# Substitutions in a minibinder against a DUF3310 domain-containing protein

The target is a DUF3310 domain-containing protein: MKYRYNEGEILKELTEYINKTYGEHYATEGFQIQDVFNHLQIAEPFCRANAIKYLYRFGDKEGKNKKDLLKALHYSILLYHFSGMDK

The starting binder is: SELEQLKIDTYYARLIENNAELVDKEIHDSFIGEDEEEEDASEQDRYNYHFFKSQALDFMKETNEKVAKLQ

Every structure and outcome here is a computed prediction, unconfirmed by experiment.

## Asn48Ile

Is Asn48Ile, in the binder's second helix, neutral for binding? No, it is predicted to be detrimental. Asparagine grazes target Ala49, while isoleucine finds no lasting partner. So faint a contact hardly explains the loss.

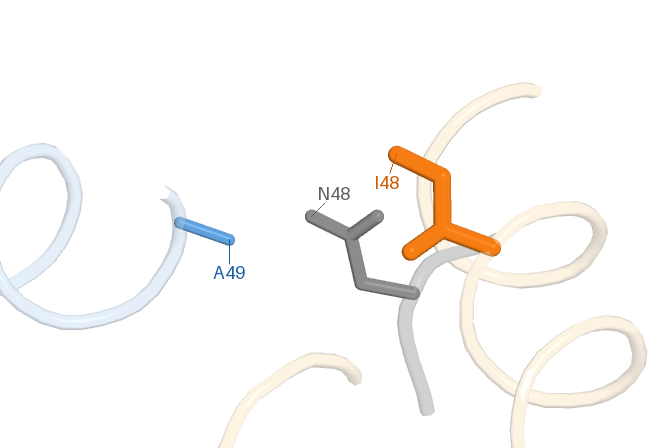
Asn48Ile beside target Ala49, with the old side chain gray, the new one orange and the target blue. Throughout, dashed lines are the polar contacts of just the one model drawn; some don't hold up in repeat predictions, and the text doesn't count them.

## Ile16Phe

Would Ile16Phe, in the first helix, make the binder hold more firmly? No, the modelled hold is looser. Isoleucine rests against target Val36, which phenylalanine only brushes. Binder Leu15 picks up Val36, but the rigid ring seems a poorer fit.

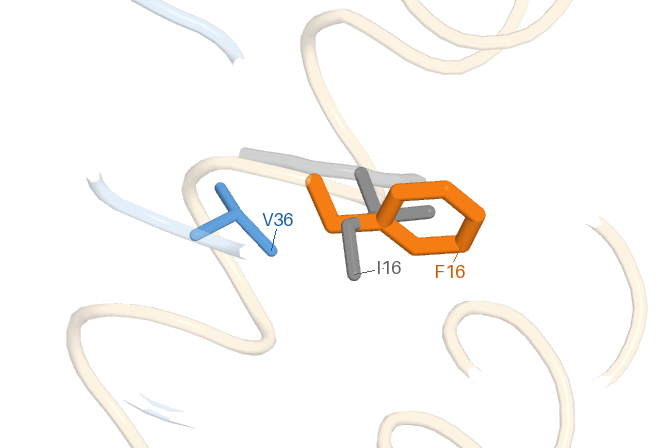
Ile16Phe beside target Val36.

## Asn19Met

Is Asn19Met expected to enhance or reduce affinity? Neither, so the starting design stays. Both side chains lie against target Phe31 from the first helix, and the more hydrophobic methionine gains no new partner.

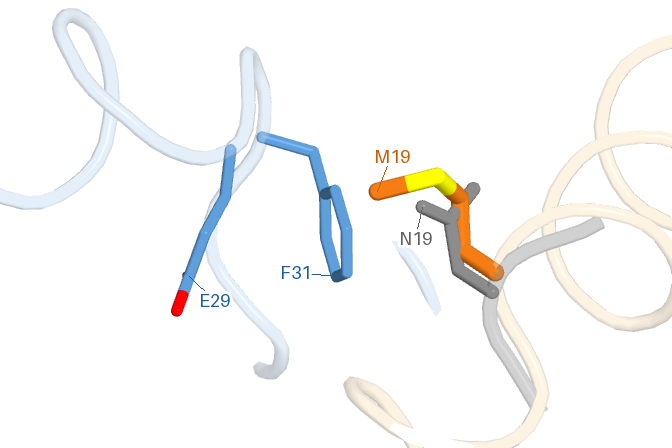
Asn19Met with target Glu29 and Phe31.

## Glu26Gln

Is Glu26Gln, in the first helix, a neutral change? No, it is predicted to benefit binding and gives the best design so far. Glutamine keeps glutamate's contact with target Ile33 and adds hydrogen bonds to that residue's backbone and to target Glu29. An uncharged amide that can donate hydrogen bonds probably suits this spot better than an acid.

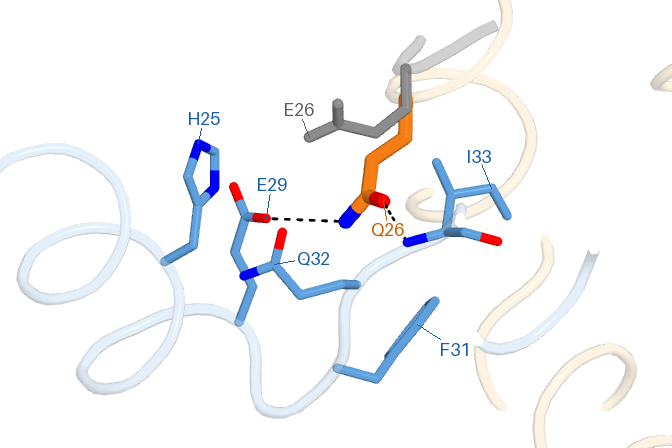
Glu26Gln with target Glu29, Phe31 and Ile33.

## Lys69Ala

With Gln26 carried forward, would Lys69Ala tighten the hold? No, the computed hold is about as firm as before. At this end of the second helix, neither residue steadily touches the target.

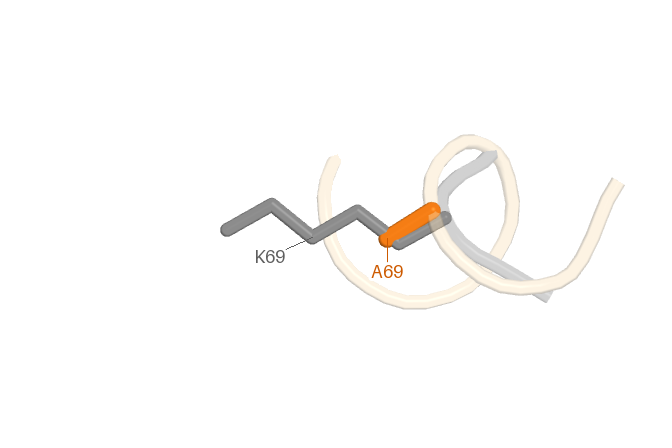
Lys69Ala, with no target residue close enough to draw.

## Phe52Tyr

Should Phe52Tyr, in the second helix, raise or lower affinity? It is expected to do neither and is not adopted here. Both rings nestle against target Phe37, Ile42 and Phe46. Tyrosine trades packing against target Pro45 for hydrogen bonds to the Pro45 and Phe46 backbone, apparently an even exchange.

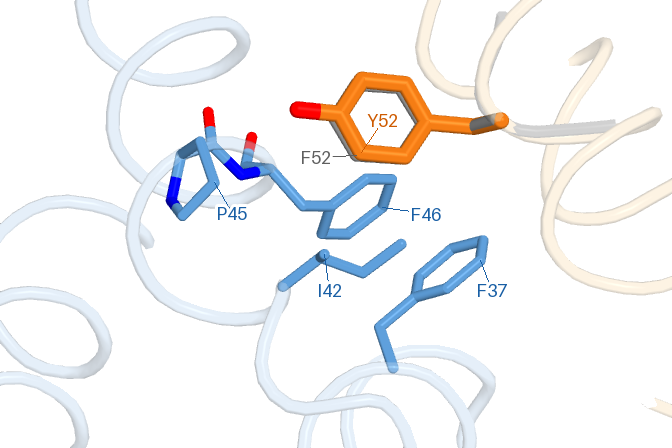
Phe52Tyr among target Phe37, Ile42, Pro45 and Phe46.

## Gln5Tyr and Tyr12Arg

Are Gln5Tyr and Tyr12Arg together neutral for binding? No, they are predicted to be highly detrimental. In the binder's first helix, Gln5 skims target His39, and Tyr12 covers target Val36 and His39. The variant cannot be placed reliably on the target. Losing the aromatic cover is a plausible cause, though neither substitution is tested alone.

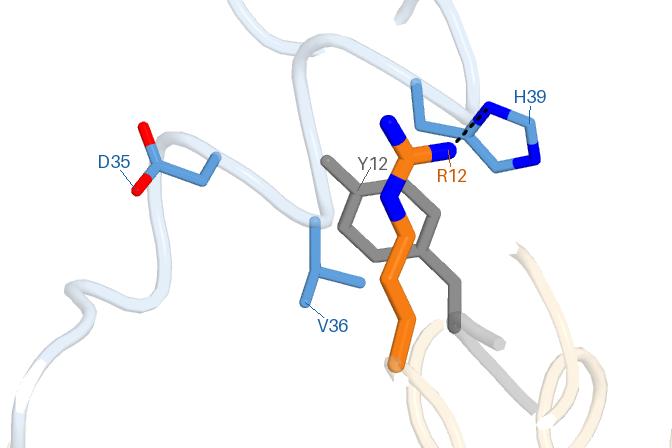
Tyr12Arg with target Asp35, Val36 and His39.

## Ile27Val and Phe52Tyr

Would Ile27Val with Phe52Tyr give a firmer grip? Yes, the predicted grip is firmer, and both join Gln26 in the best design so far. Valine, in the first helix, keeps isoleucine's contacts with target Ile33 and Phe37, while tyrosine hydrogen-bonds to the backbone of target Phe46. Binder Gln26 now touches target Phe31, and binder Ser30 gains hydrogen bonds with target Tyr54 and Tyr75.

Since Phe52Tyr alone changes little, the smaller valine may let its neighbors settle closer, either by itself or together with tyrosine.

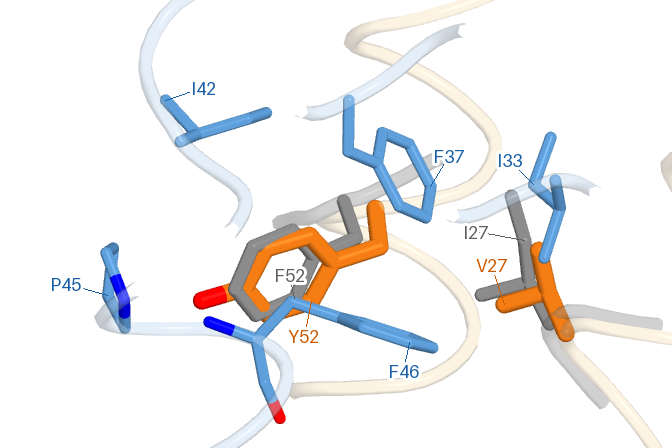
Ile27Val and Phe52Tyr with target Ile33, Phe37, Ile42 and Phe46.

## Gln26Met and Ala56Phe

Are Gln26Met and Ala56Phe expected to enhance or reduce affinity? To reduce it greatly. Methionine still touches target Ile33 but lacks glutamine's hydrogen bonds to the target backbone at Phe31 and Ile33. In the second helix, alanine scarcely reaches target Phe37 and Leu40, whereas phenylalanine presses against both and Val36. Lost hydrogen bonds, crowding or both may outweigh the added packing.

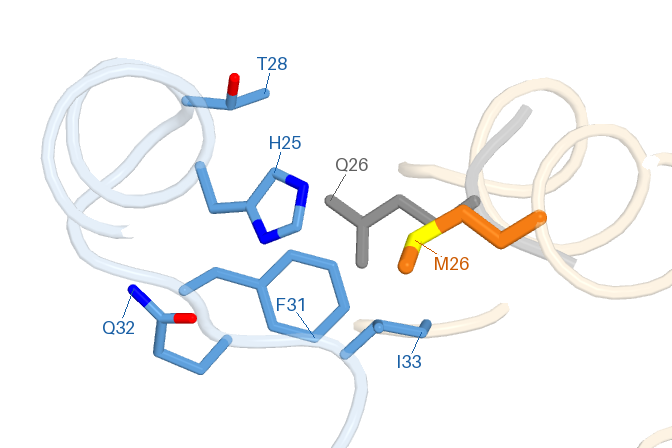
Gln26Met with target Phe31, Gln32 and Ile33.

## Tyr52Glu

Is Tyr52Glu neutral as far as binding goes? No, the predicted harm is severe, and no dependable bound arrangement emerges. Tyrosine sits among target Phe37, Ile42 and Phe46, a hydrophobic patch where burying a charge is probably costly.

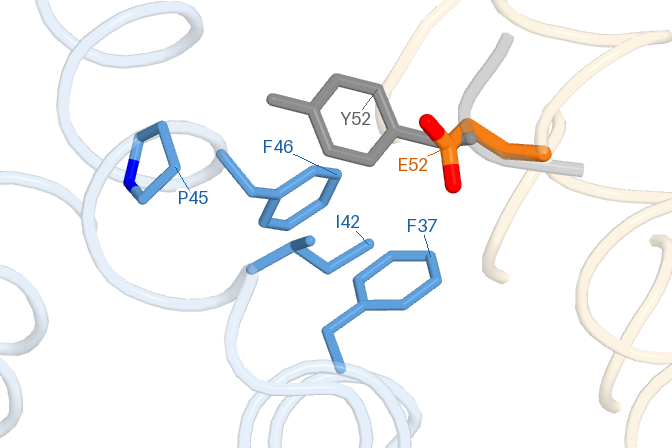
Tyr52Glu among target Phe37, Ile42, Pro45 and Phe46.

## Asp29Ser and Tyr52Asp

Would the binder hold more firmly with Asp29Ser and Tyr52Asp? No, far less firmly in the prediction, and its placement becomes uncertain. Binder Asp29, late in the first helix, only grazes target Lys53 and Tyr54. Swapping the ring at binder position 52 for another acid is the likelier cause, though this pair cannot separate the effects.

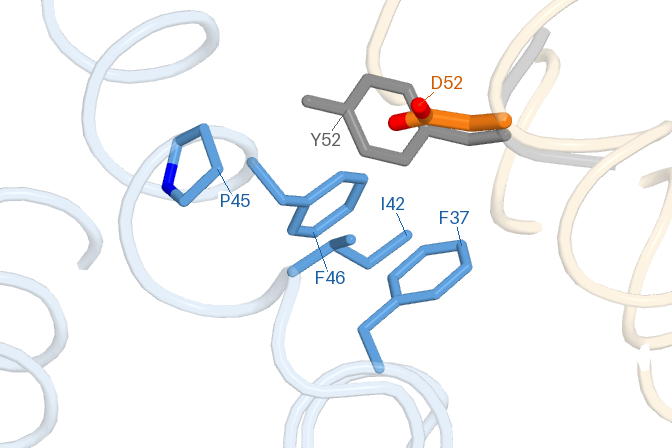
Tyr52Asp among target Phe37, Ile42, Pro45 and Phe46.

## Asp9Phe and Gln26Val

Should Asp9Phe with Gln26Val raise or lower affinity? The pair is expected to lower it sharply. In the binder's first helix, Asp9 hydrogen-bonds to target His39, and Gln26 to the target backbone. Neither new side chain can make such bonds, which may explain the loss, but the variant's contacts are too uncertain to read.

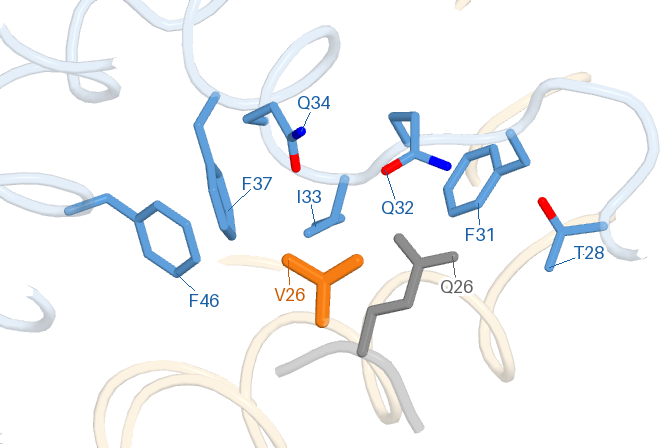
Gln26Val, laid onto the earlier design's pose, with target Phe31, Gln32 and Ile33.

## Glu34Pro and Glu36Lys

Are Glu34Pro and Glu36Lys, in the binder's loop, neutral? No, they are computed to harm binding greatly. Proline gives up a faint contact with target Lys67, and the charge reversal exchanges a salt bridge to target Arg57 for one to Glu62. The new bridge may be a poor replacement, or proline may constrain the loop awkwardly.

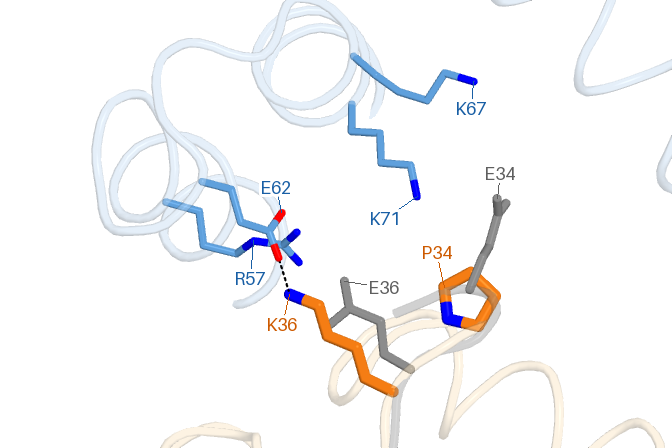
Glu34Pro and Glu36Lys with target Arg57, Glu62 and Lys67.

## Leu15Val and Gln55Tyr

Would Leu15Val with Gln55Tyr strengthen the hold? No, the modelled hold is much weaker. In the first helix, the shorter valine loses leucine's contact with target Phe31 and merely brushes Val36. In the second, tyrosine keeps target Ile42 and adds Leu40, but binder Phe59 loses target His39. Either substitution could be responsible.

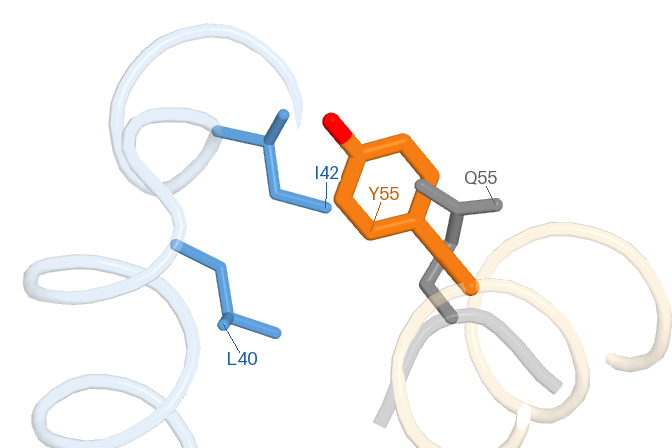
Gln55Tyr with target Leu40 and Ile42.

## Tyr52His

Is Tyr52His expected to enhance or reduce affinity? To reduce it by a wide margin. Histidine retains target Phe37 and Phe46 but loses Ile42 and the hydrogen bond to the Phe46 backbone. Phenylalanine manages without that bond, so histidine's smaller, more polar ring is the likelier problem.

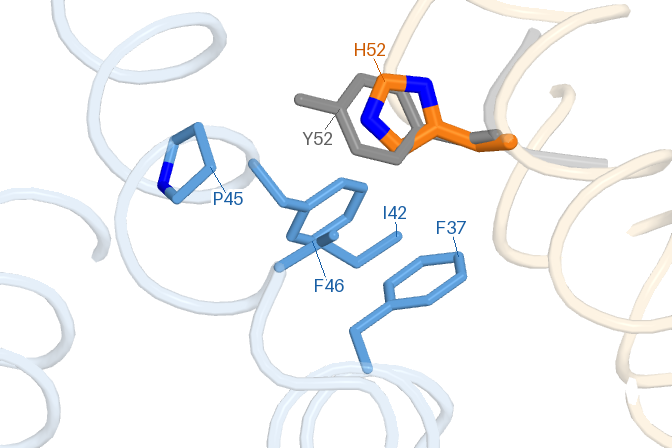
Tyr52His among target Phe37, Ile42, Pro45 and Phe46.

## Ser30Asp

Is Ser30Asp, near the end of the first helix, neutral for binding? No, it is predicted to be detrimental. Aspartate keeps hydrogen bonds with target Lys53 and Tyr75 and touches Asn50, but loses serine's contact with target Phe46 and backbone hydrogen bond with Tyr54. The site may prefer something small and uncharged.

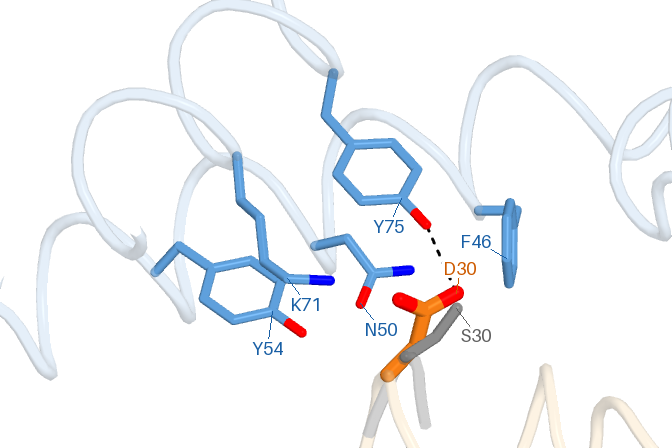
Ser30Asp with target Phe46, Asn50, Tyr54 and Tyr75.

## Val23Leu and Ala56Phe

Would Val23Leu with Ala56Phe grip the target more firmly? No, the computed grip is weaker. Leucine, in the first helix, keeps valine's contacts with target Phe31 and Ile33, and phenylalanine reaches target Val36 and Phe37. Yet binder Gln26 loses its hydrogen bonds to the target backbone, suggesting that added bulk at either position displaces it.

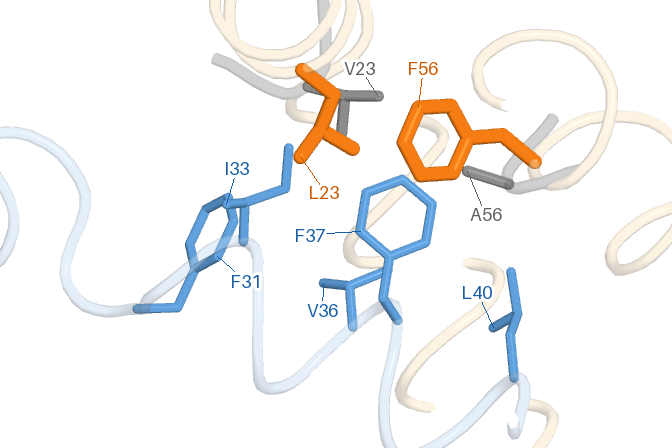
Val23Leu and Ala56Phe with target Phe31, Ile33, Val36 and Phe37.

## Asp45Asn

Should Asp45Asn, in the second helix, raise or lower affinity? It is expected to lower it. Aspartate lies against target Lys53, which asparagine hardly reaches, and binder Ser30 and Phe31 lose backbone hydrogen bonds with target Tyr54 and Lys53, respectively. The negative charge may help position the lysine.

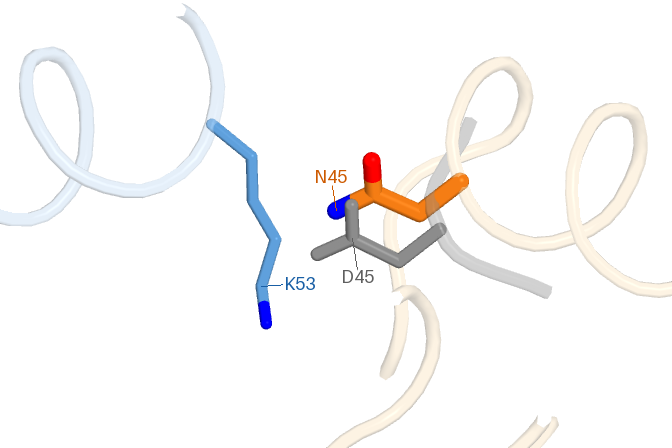
Asp45Asn beside target Lys53.

## The design with Glu26Gln, Ile27Val and Phe52Tyr

The best design overall carries these three substitutions and is predicted to bind far better than the start: SELEQLKIDTYYARLIENNAELVDKQVHDSFIGEDEEEEDASEQDRYNYHFYKSQALDFMKETNEKVAKLQ

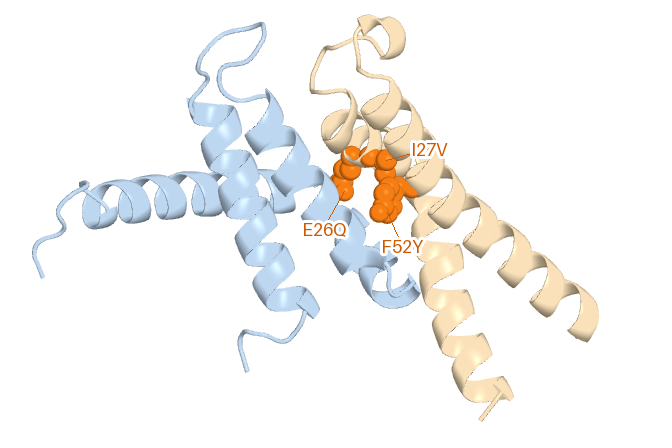
The final complex, with the target pale blue, the binder pale orange and the substituted side chains as orange spheres.

## What this target wants from a binder

The predictions favor a large aromatic residue, tyrosine or phenylalanine, at binder position 52, against target Phe37, Ile42 and Phe46. They favor glutamine at 26, bonding to the target backbone at Phe31 and Ile33, a compact valine at 27 alongside Tyr52, and a small, uncharged serine at 30.

Around these, the favored binder keeps Asp9, Tyr12 and Ile16 along target His39 and Val36, and Leu15 and Val23 against target Phe31. Binder Phe31 and Phe59, never varied, cover target Phe46 and Leu40, respectively, while the binder's acidic Glu36 and Asp45 face target Arg57 and Lys53.

The predictions disfavor acids or histidine at binder position 52, phenylalanine at 16, aspartate at 30, asparagine at 45 and isoleucine at 48. Hydrophobic residues at 26 and phenylalanine at 56 also fare poorly, though they are seen only in paired substitutions.